# Designing a minibinder for an ArnR1-like winged helix-turn-helix protein

The target is an ArnR1-like winged helix-turn-helix domain-containing protein from unclassified Theionarchaea.

Target sequence: MAQKRRLRILAGRVATREILETIVESERAQYKDFIGYASISSINLRLREMETCGLIEHHMSREEKREEWYTPTEAGIQFSKQLKQIDELDERISQE

Starting binder: SKEEIEKIRKKELIYFLNTLSKMYSILKKTYDKNKDKMSPETRQQFEDILTAIQFYIDTYKRYNEPPAEYELILKVLKKEVENALKKVQ

In silico complex, binder last:
Amino acid sequence: MAQKRRLRILAGRVATREILETIVESERAQYKDFIGYASISSINLRLREMETCGLIEHHMSREEKREEWYTPTEAGIQFSKQLKQIDELDERISQE
Amino acid sequence: SKEEIEKIRKKELIYFLNTLSKMYSILKKTYDKNKDKMSPETRQQFEDILTAIQFYIDTYKRYNEPPAEYELILKVLKKEVENALKKVQ
Repeated sequence: MAQKRRLRILAGRVATREILETIVESERAQYKDFIGYASISSINLRLREMETCGLIEHHMSREEKREEWYTPTEAGIQFSKQLKQIDELDERISQE
Repeated sequence: SKEEIEKIRKKELIYFLNTLSKMYSILKKTYDKNKDKMSPETRQQFEDILTAIQFYIDTYKRYNEPPAEYELILKVLKKEVENALKKVQ
């Protein structure tokens, strides 16, 4: 069964913005880049949820060097921009 | 050699999966015994950790290689499991 899009729910989950922004800004983020945003269980759930929603892609090298990383999709980049715009609006409202 | 590298990676994968399975068993046993007496927050914490462990087991069995940062993952996860278990003691 295809999973319905849950971006509205995801936007409110812990660590969503921090993780996604890190992936978008680095274009190649690893687990160690997320340490401190939330518990490892929460980070794992967010990454899985973002991947399922098509916001990020998970990569693992099976060659000589073992590497594991995440890259953003176009949807992930756009969603990250939307989240930032919401924060900027909140900031402007509080200043007025 | 290639054969030695494959043996090392297989050993690391087995260690990773066995360590996860041990943590899962301890946490699951504690959860099943005490879930009706747990706060909703503690219950959710246990459920989140159990789900994360199952994800790691399923994913890296499929890859047939350990995660690139498996020692760091285990270190952080063990601490998280220890913290959760303390809330039921």

Nothing here is measured: every structure and binding effect is a computational prediction.

## The binder's outer helices and the target's loops

Would dropping the binder swap Glu12→Arg from the panel mean missing a better design?

Result: No, predicted binding declines. In helix 1, Glu12 forms a salt bridge with target Arg66. Arginine brings a like charge and finds no steady partner, although binder Glu65 picks up a bridge to Arg66. The starting design remains the incumbent, the best so far, on which each variant is built.

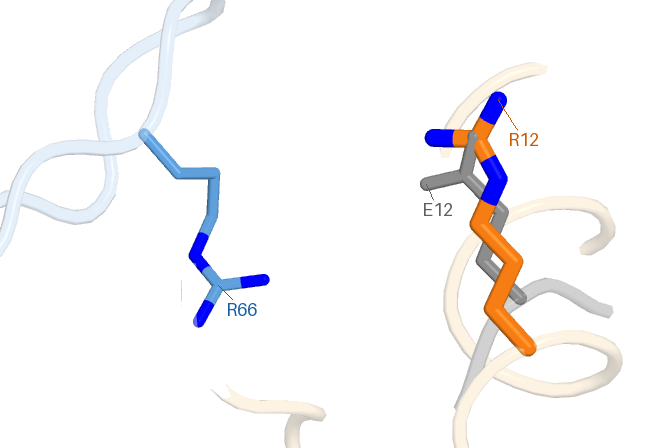
Glu12→Arg beside target Arg66, with the old side chain gray, the new one orange and target residues blue. These views use one predicted model apiece and draw its polar contacts as dashes; the discussion ignores those that don't recur across predictions.

Would Val76→Lys disrupt binding to the target?

Result: No, it enhances predicted binding and becomes the incumbent. In helix 3, valine touches only target Ile40, whereas lysine also reaches Ile35. Its longer hydrocarbon stem may cover this greasy patch better, even though a few neighboring contacts lapse.

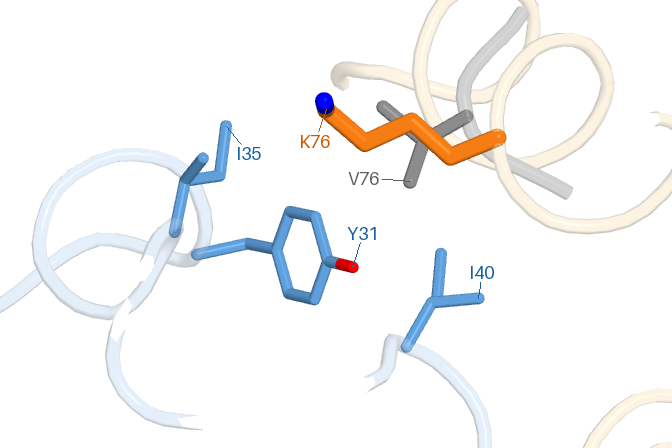
Val76→Lys with target Tyr31, Ile35 and Ile40.

What is Ala68→Gln likely to do to binding?

Result: Likely nothing much, so the incumbent stays. Alanine, in the loop before helix 3, rests against target Arg66 and hydrogen-bonds through its backbone to target Glu68. Glutamine keeps that bond and adds others to the backbone of both residues, but helix 3 loses contacts with target Ile35 and Ile40, perhaps cancelling the gain.

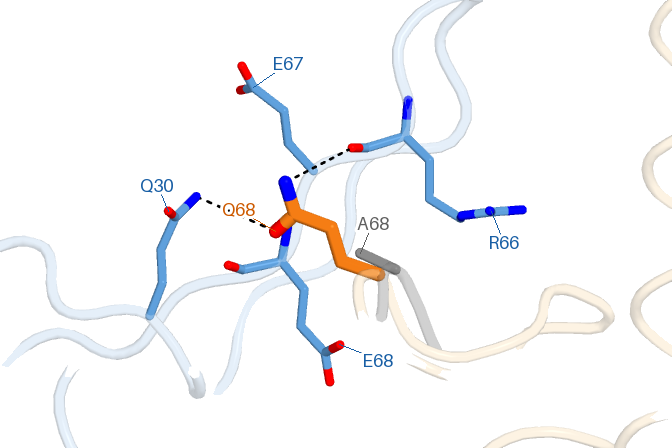
Ala68→Gln with target Arg66, Glu67 and Glu68.

Could Arg9→His/Phe55→Leu/Lys76→Arg give the binder a tighter hold?

Result: No, the modelled hold stays similar, and the swaps are left behind. His9 trades hydrogen bonds to the backbone of target Glu63 and Glu64 for one to Arg66. In helix 2, Phe55 lies against target Leu45 and Arg48, while the smaller leucine keeps only Arg48. Arg76 covers the same two isoleucines as lysine.

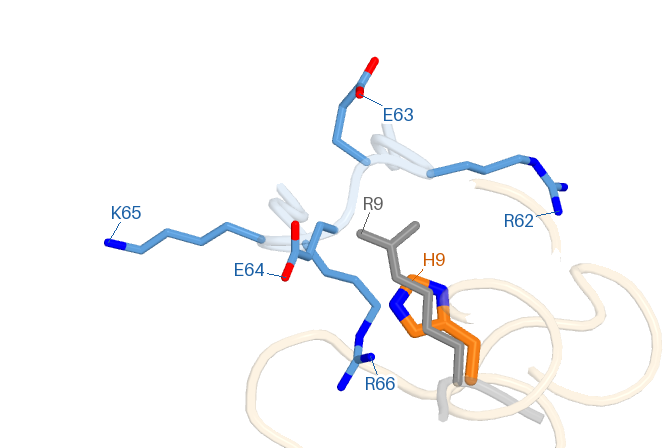
Arg9→His beside the target loop from Arg62 to Arg66.

Would skipping Glu12→Lys/Tyr56→Lys/Glu69→Asp mean missing a better binder?

Result: No, it is predicted to bind about the same, and the incumbent stands. Lys56 touches target Asn44 as tyrosine does, and Asp69, like glutamate, only grazes target Lys32. Lys12 gives up the bridge to target Arg66, so that bridge appears dispensable in this combination.

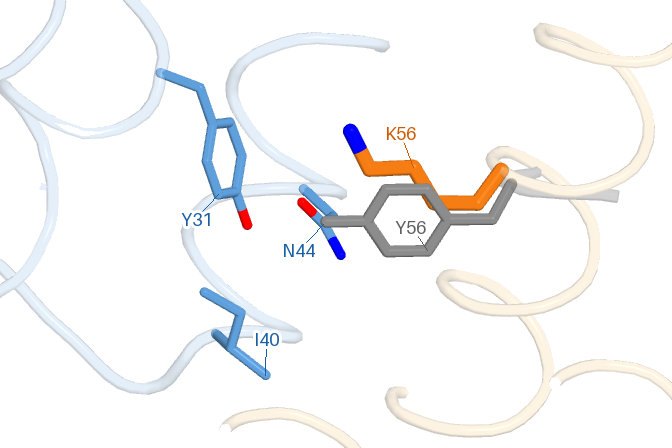
Tyr56→Lys with target Tyr31, Ile40 and Asn44.

Would Ile5→Tyr/Glu69→Gln/Ile73→Ser disrupt binding?

Result: Yes, predicted binding falls sharply. Tyr5 keeps isoleucine's contact with target Glu64 and adds a hydrogen bond to its backbone, while position 69 stays peripheral. Ile73 nestles against target Tyr31 and Ile40, but small, polar serine merely brushes Tyr31. Lost hydrophobic cover is a plausible cause, though the swaps are not tested separately.

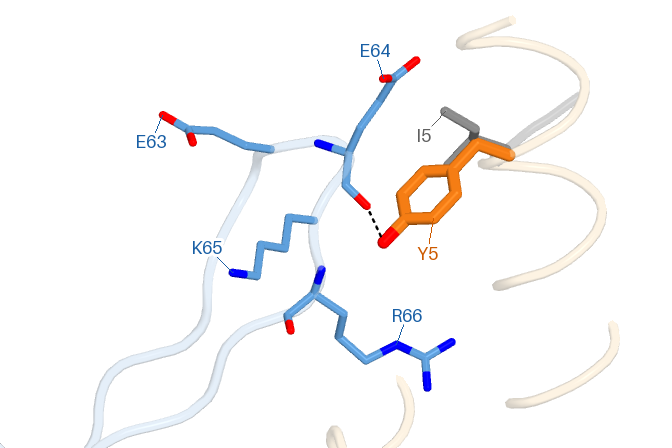
Ile5→Tyr beside the target loop from Glu63 to Arg66.

What is Arg9→Ser likely to do to binding?

Result: Likely little, and the incumbent is kept. Serine loses arginine's hydrogen bonds to the backbone of target Glu63 and Glu64, but also removes a positive charge beside target Arg66. Binder Glu65 gains salt bridges to target Arg62 and Arg66, which may compensate.

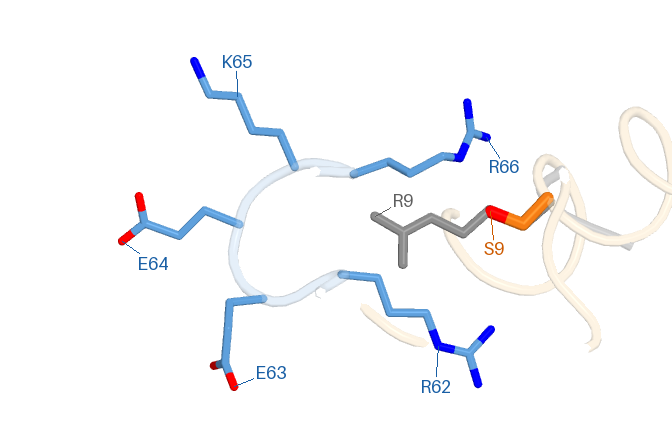
Arg9→Ser beside the target loop from Arg62 to Arg66.

## Around the target helix from Ile40 to Arg48

Could Glu12→His/Phe55→Ile/Pro66→Asn tighten the hold?

Result: No, the predicted hold is far looser, and no reliable bound arrangement emerges. The swaps remove the acid paired with target Arg66, the ring against target Leu45 and Arg48, and a loop proline that hardly meets the target but may stiffen the binder. Their effects cannot be separated.

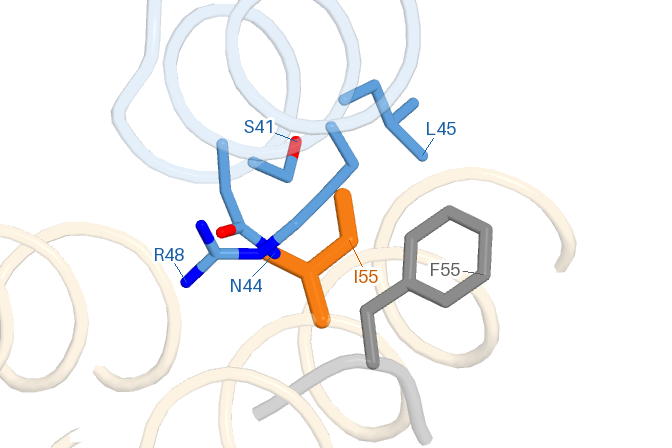
Phe55→Ile, laid onto the earlier design's pose, with target Asn44, Leu45 and Arg48.

Would leaving out Glu80→Arg mean missing a better binder?

Result: No, predicted binding declines steeply, and the binder cannot be placed with confidence. Glu80, in helix 3, hydrogen-bonds to target Ser39 and Ser41 and to the backbone of Ile40 and Ser41. A carboxylate suits the exposed amides at the start of a helix, and arginine, a positively charged donor, probably cannot stand in.

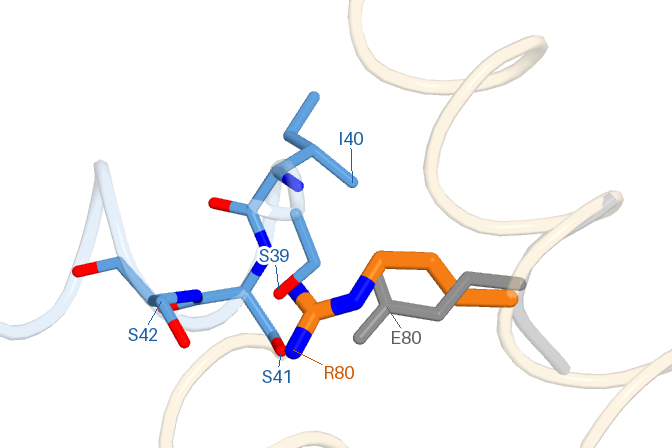
Glu80→Arg, laid onto the earlier design's pose, with target Ser39, Ile40 and Ser41.

Would Phe55→Met/Glu65→Asp/Glu80→Lys disrupt binding?

Result: Yes, modelled binding is badly disrupted, leaving no trustworthy complex. Methionine replaces the ring facing target Leu45 and Arg48, and aspartate shortens a loop residue that skims target Met60. Lys80 repeats the previous charge reversal, which makes it the leading suspect.

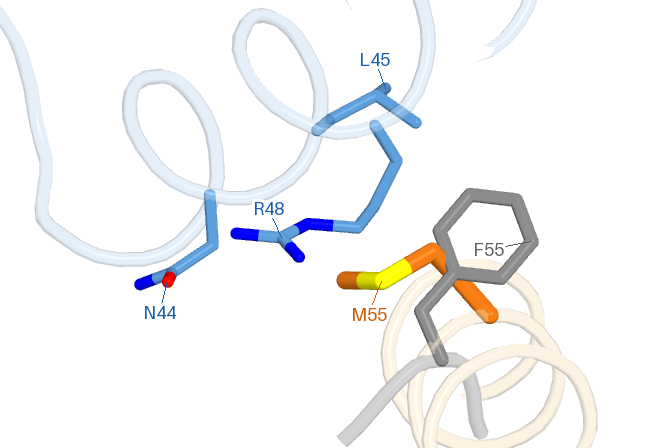
Phe55→Met with target Asn44, Leu45 and Arg48.

What is Glu12→Ala/Phe55→Trp/Glu65→Met likely to do to binding?

Result: Likely diminish it greatly, with the bound position again uncertain. The binder loses both acids that can pair with target Arg66, and tryptophan may be too bulky beside target Leu45 and Arg48. Either could contribute.

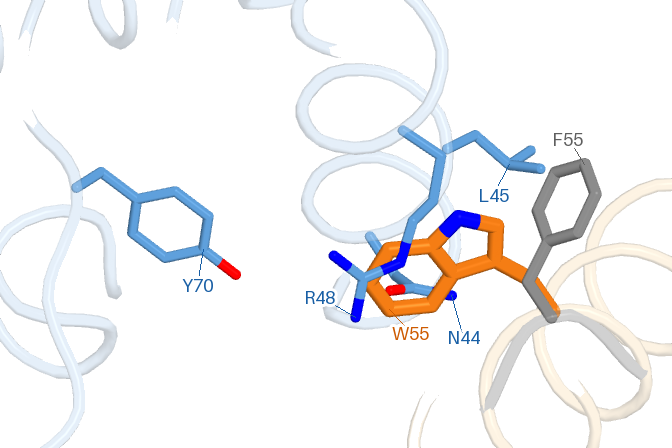
Phe55→Trp, laid onto the earlier design's pose, with target Asn44, Leu45 and Arg48.

Could Gln54→Lys/Thr59→Tyr/Ala68→Asp give a tighter hold?

Result: No, the computed hold is much looser. Position 54 has no steady partner before or after. Tyr59 reaches target Arg48, Glu51 and His58, far beyond threonine's glancing touch. Asp68 forms a salt bridge with target Arg66 but sits near the like charge of target Glu68. Meanwhile, binder Ile73 and Leu77 lose target Ile40, so the new contacts may come at the expense of the fit along helix 3.

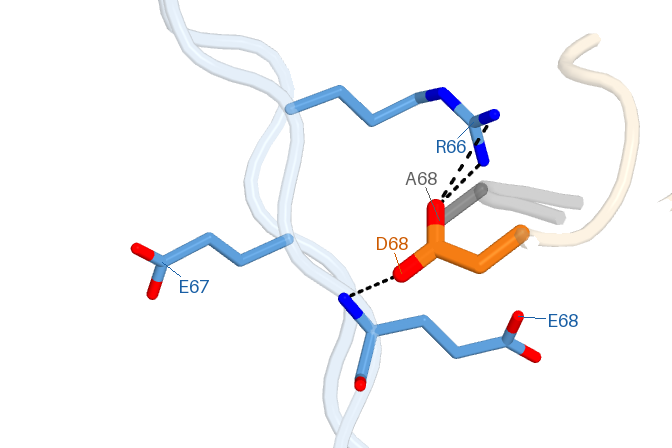
Ala68→Asp with target Arg66, Glu67 and Glu68.

Would dropping Ala52→Gly mean missing a better binder?

Result: No, predicted binding is far weaker. The methyl group of Ala52, in helix 2, fits against target Ser41 and Leu45. Glycine keeps only the backbone hydrogen bond to target Asn44, and binder Asp48 also loses Leu45. Glycine probably leaves a gap and makes the helix less stable.

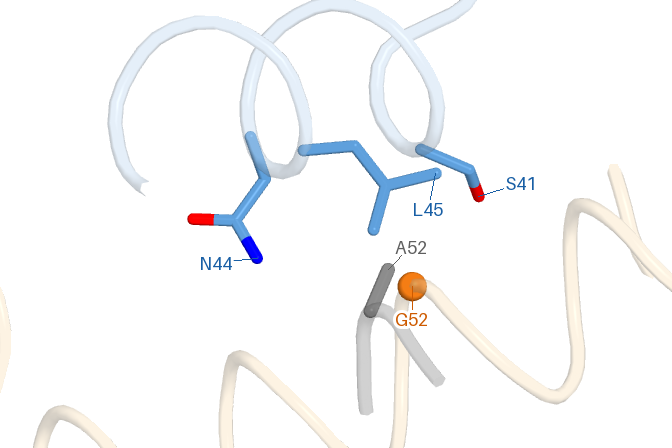
Ala52→Gly with target Ser41, Asn44 and Leu45.

## Helix 2 and the turn into helix 3

Would Phe55→Tyr/Glu69→Ile/Tyr70→Trp disrupt binding?

Result: No, it enhances predicted binding, and this variant becomes the incumbent. Tyr55 preserves the ring's contacts with target Leu45 and Arg48. Ile69 settles against target Tyr31, where glutamate only grazes Lys32, and position 70 remains marginal. The unchanged binder Tyr56 gains hydrogen bonds to target Tyr31 and the Ile40 backbone. No single swap can claim the improvement.

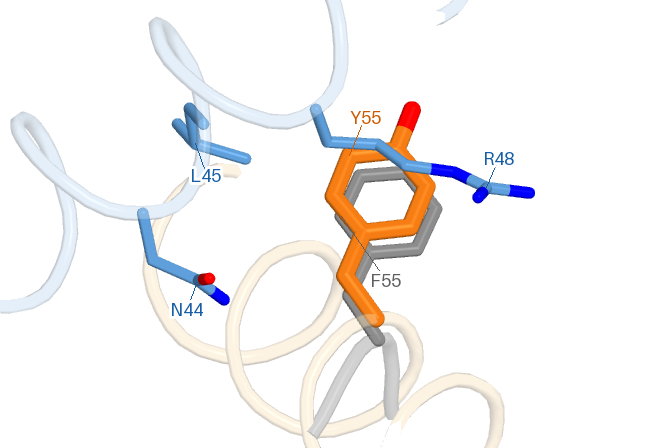
Phe55→Tyr with target Asn44, Leu45 and Arg48.

What is Tyr55→Asp/Leu72→Tyr/Lys76→Arg likely to do to binding?

Result: Likely diminish it. Asp55 gains a salt bridge to target Arg48 and a hydrogen bond to Asn44, but abandons Leu45. Tyr72 adds target Ile40 to leucine's contact with Ile35, while Arg76 keeps only Ile40. Binder Tyr56 loses its hydrogen bonds too. The new polar pairings may not repay these losses.

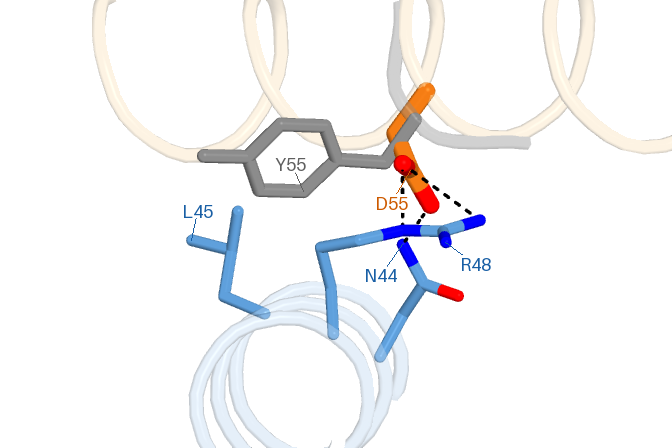
Tyr55→Asp with target Asn44, Leu45 and Arg48.

Could Tyr56→Leu/Ile69→Glu/Trp70→Glu tighten the hold?

Result: Yes, the predicted hold is tighter, making this the incumbent. Leu56 still touches target Asn44 but cannot form tyrosine's hydrogen bonds. Glu69 retreats to a light touch on target Tyr31, Glu70 has no steady partner, and binder Leu72 gains target Lys32. These contacts do not explain the improvement. Added negative charge may suit this lysine- and arginine-rich surface.

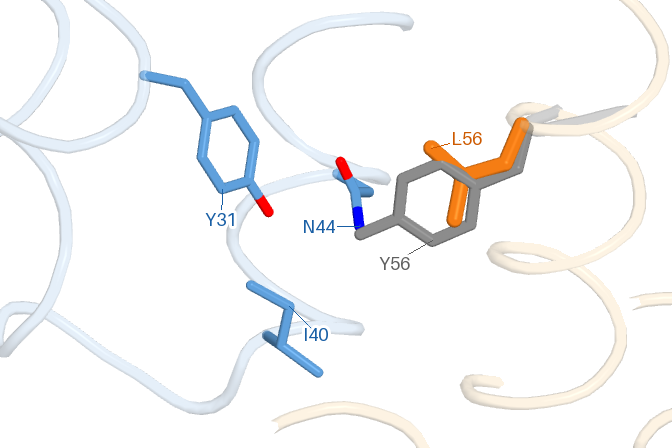
Tyr56→Leu with target Tyr31, Ile40 and Asn44.

Would passing over Tyr55→His/Ala68→Glu/Lys76→Leu mean missing a better binder?

Result: No, it is expected to bind about the same, so the incumbent stays. His55 keeps target Arg48 but loses Leu45. The binder's new Glu68 shifts from target Arg66 to Glu67 and retains the backbone bond to target Glu68. Leu76 covers both target isoleucines, suggesting that reach matters more than charge here.

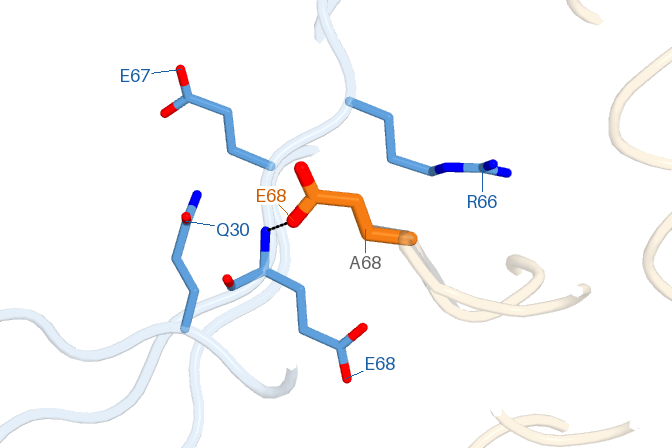
Ala68→Glu with target Arg66, Glu67 and Glu68.

## What this target wants from a binder

The best design differs from the start by Phe55→Tyr/Tyr56→Leu/Tyr70→Glu/Val76→Lys. It is predicted to bind far better, with a confidently modelled interface.

Final binder: SKEEIEKIRKKELIYFLNTLSKMYSILKKTYDKNKDKMSPETRQQFEDILTAIQYLIDTYKRYNEPPAEEELILKKLKKEVENALKKVQ

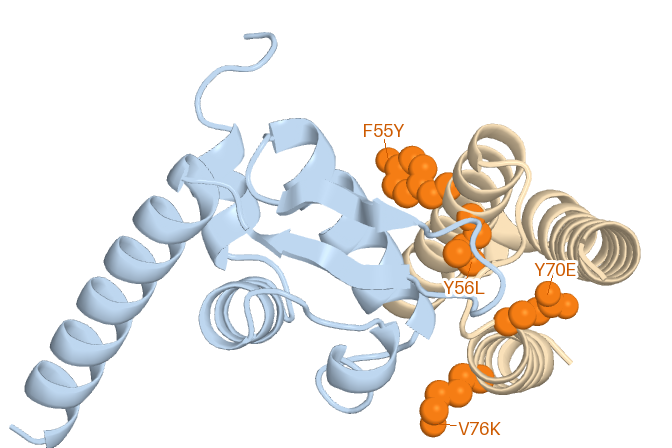
The final complex, with the target pale blue, the binder pale orange and side chains that differ from the start as orange spheres.

The predictions favor a close fit around the target helix running from Ile40 to Arg48. Single swaps give the clearest guidance: binder Glu80 supplies a carboxylate for the start of that helix, Ala52 a methyl group against target Ser41 and Leu45, and Lys76 a long stem across target Ile35 and Ile40. Combined swaps suggest a tyrosine-sized ring at binder position 55, although leucine and histidine appear in tolerated variants, and a hydrophobic residue at 73 against target Tyr31.

Binder Tyr60 and Tyr63 meet the target's strands at His58, Met60 and Glu68, and Leu77 covers target Ile40, but none of the three is varied. Near target Arg66, the predictions lean toward an acid at binder position 12, while position 9 accepts serine and position 68 glutamine.

The predictions argue against a positive charge at binder position 80, glycine at 52 and arginine at 12, and less directly against serine at 73. Extra hydrogen bonds and salt bridges do not assure better predicted binding, especially when hydrophobic contacts are lost along the way.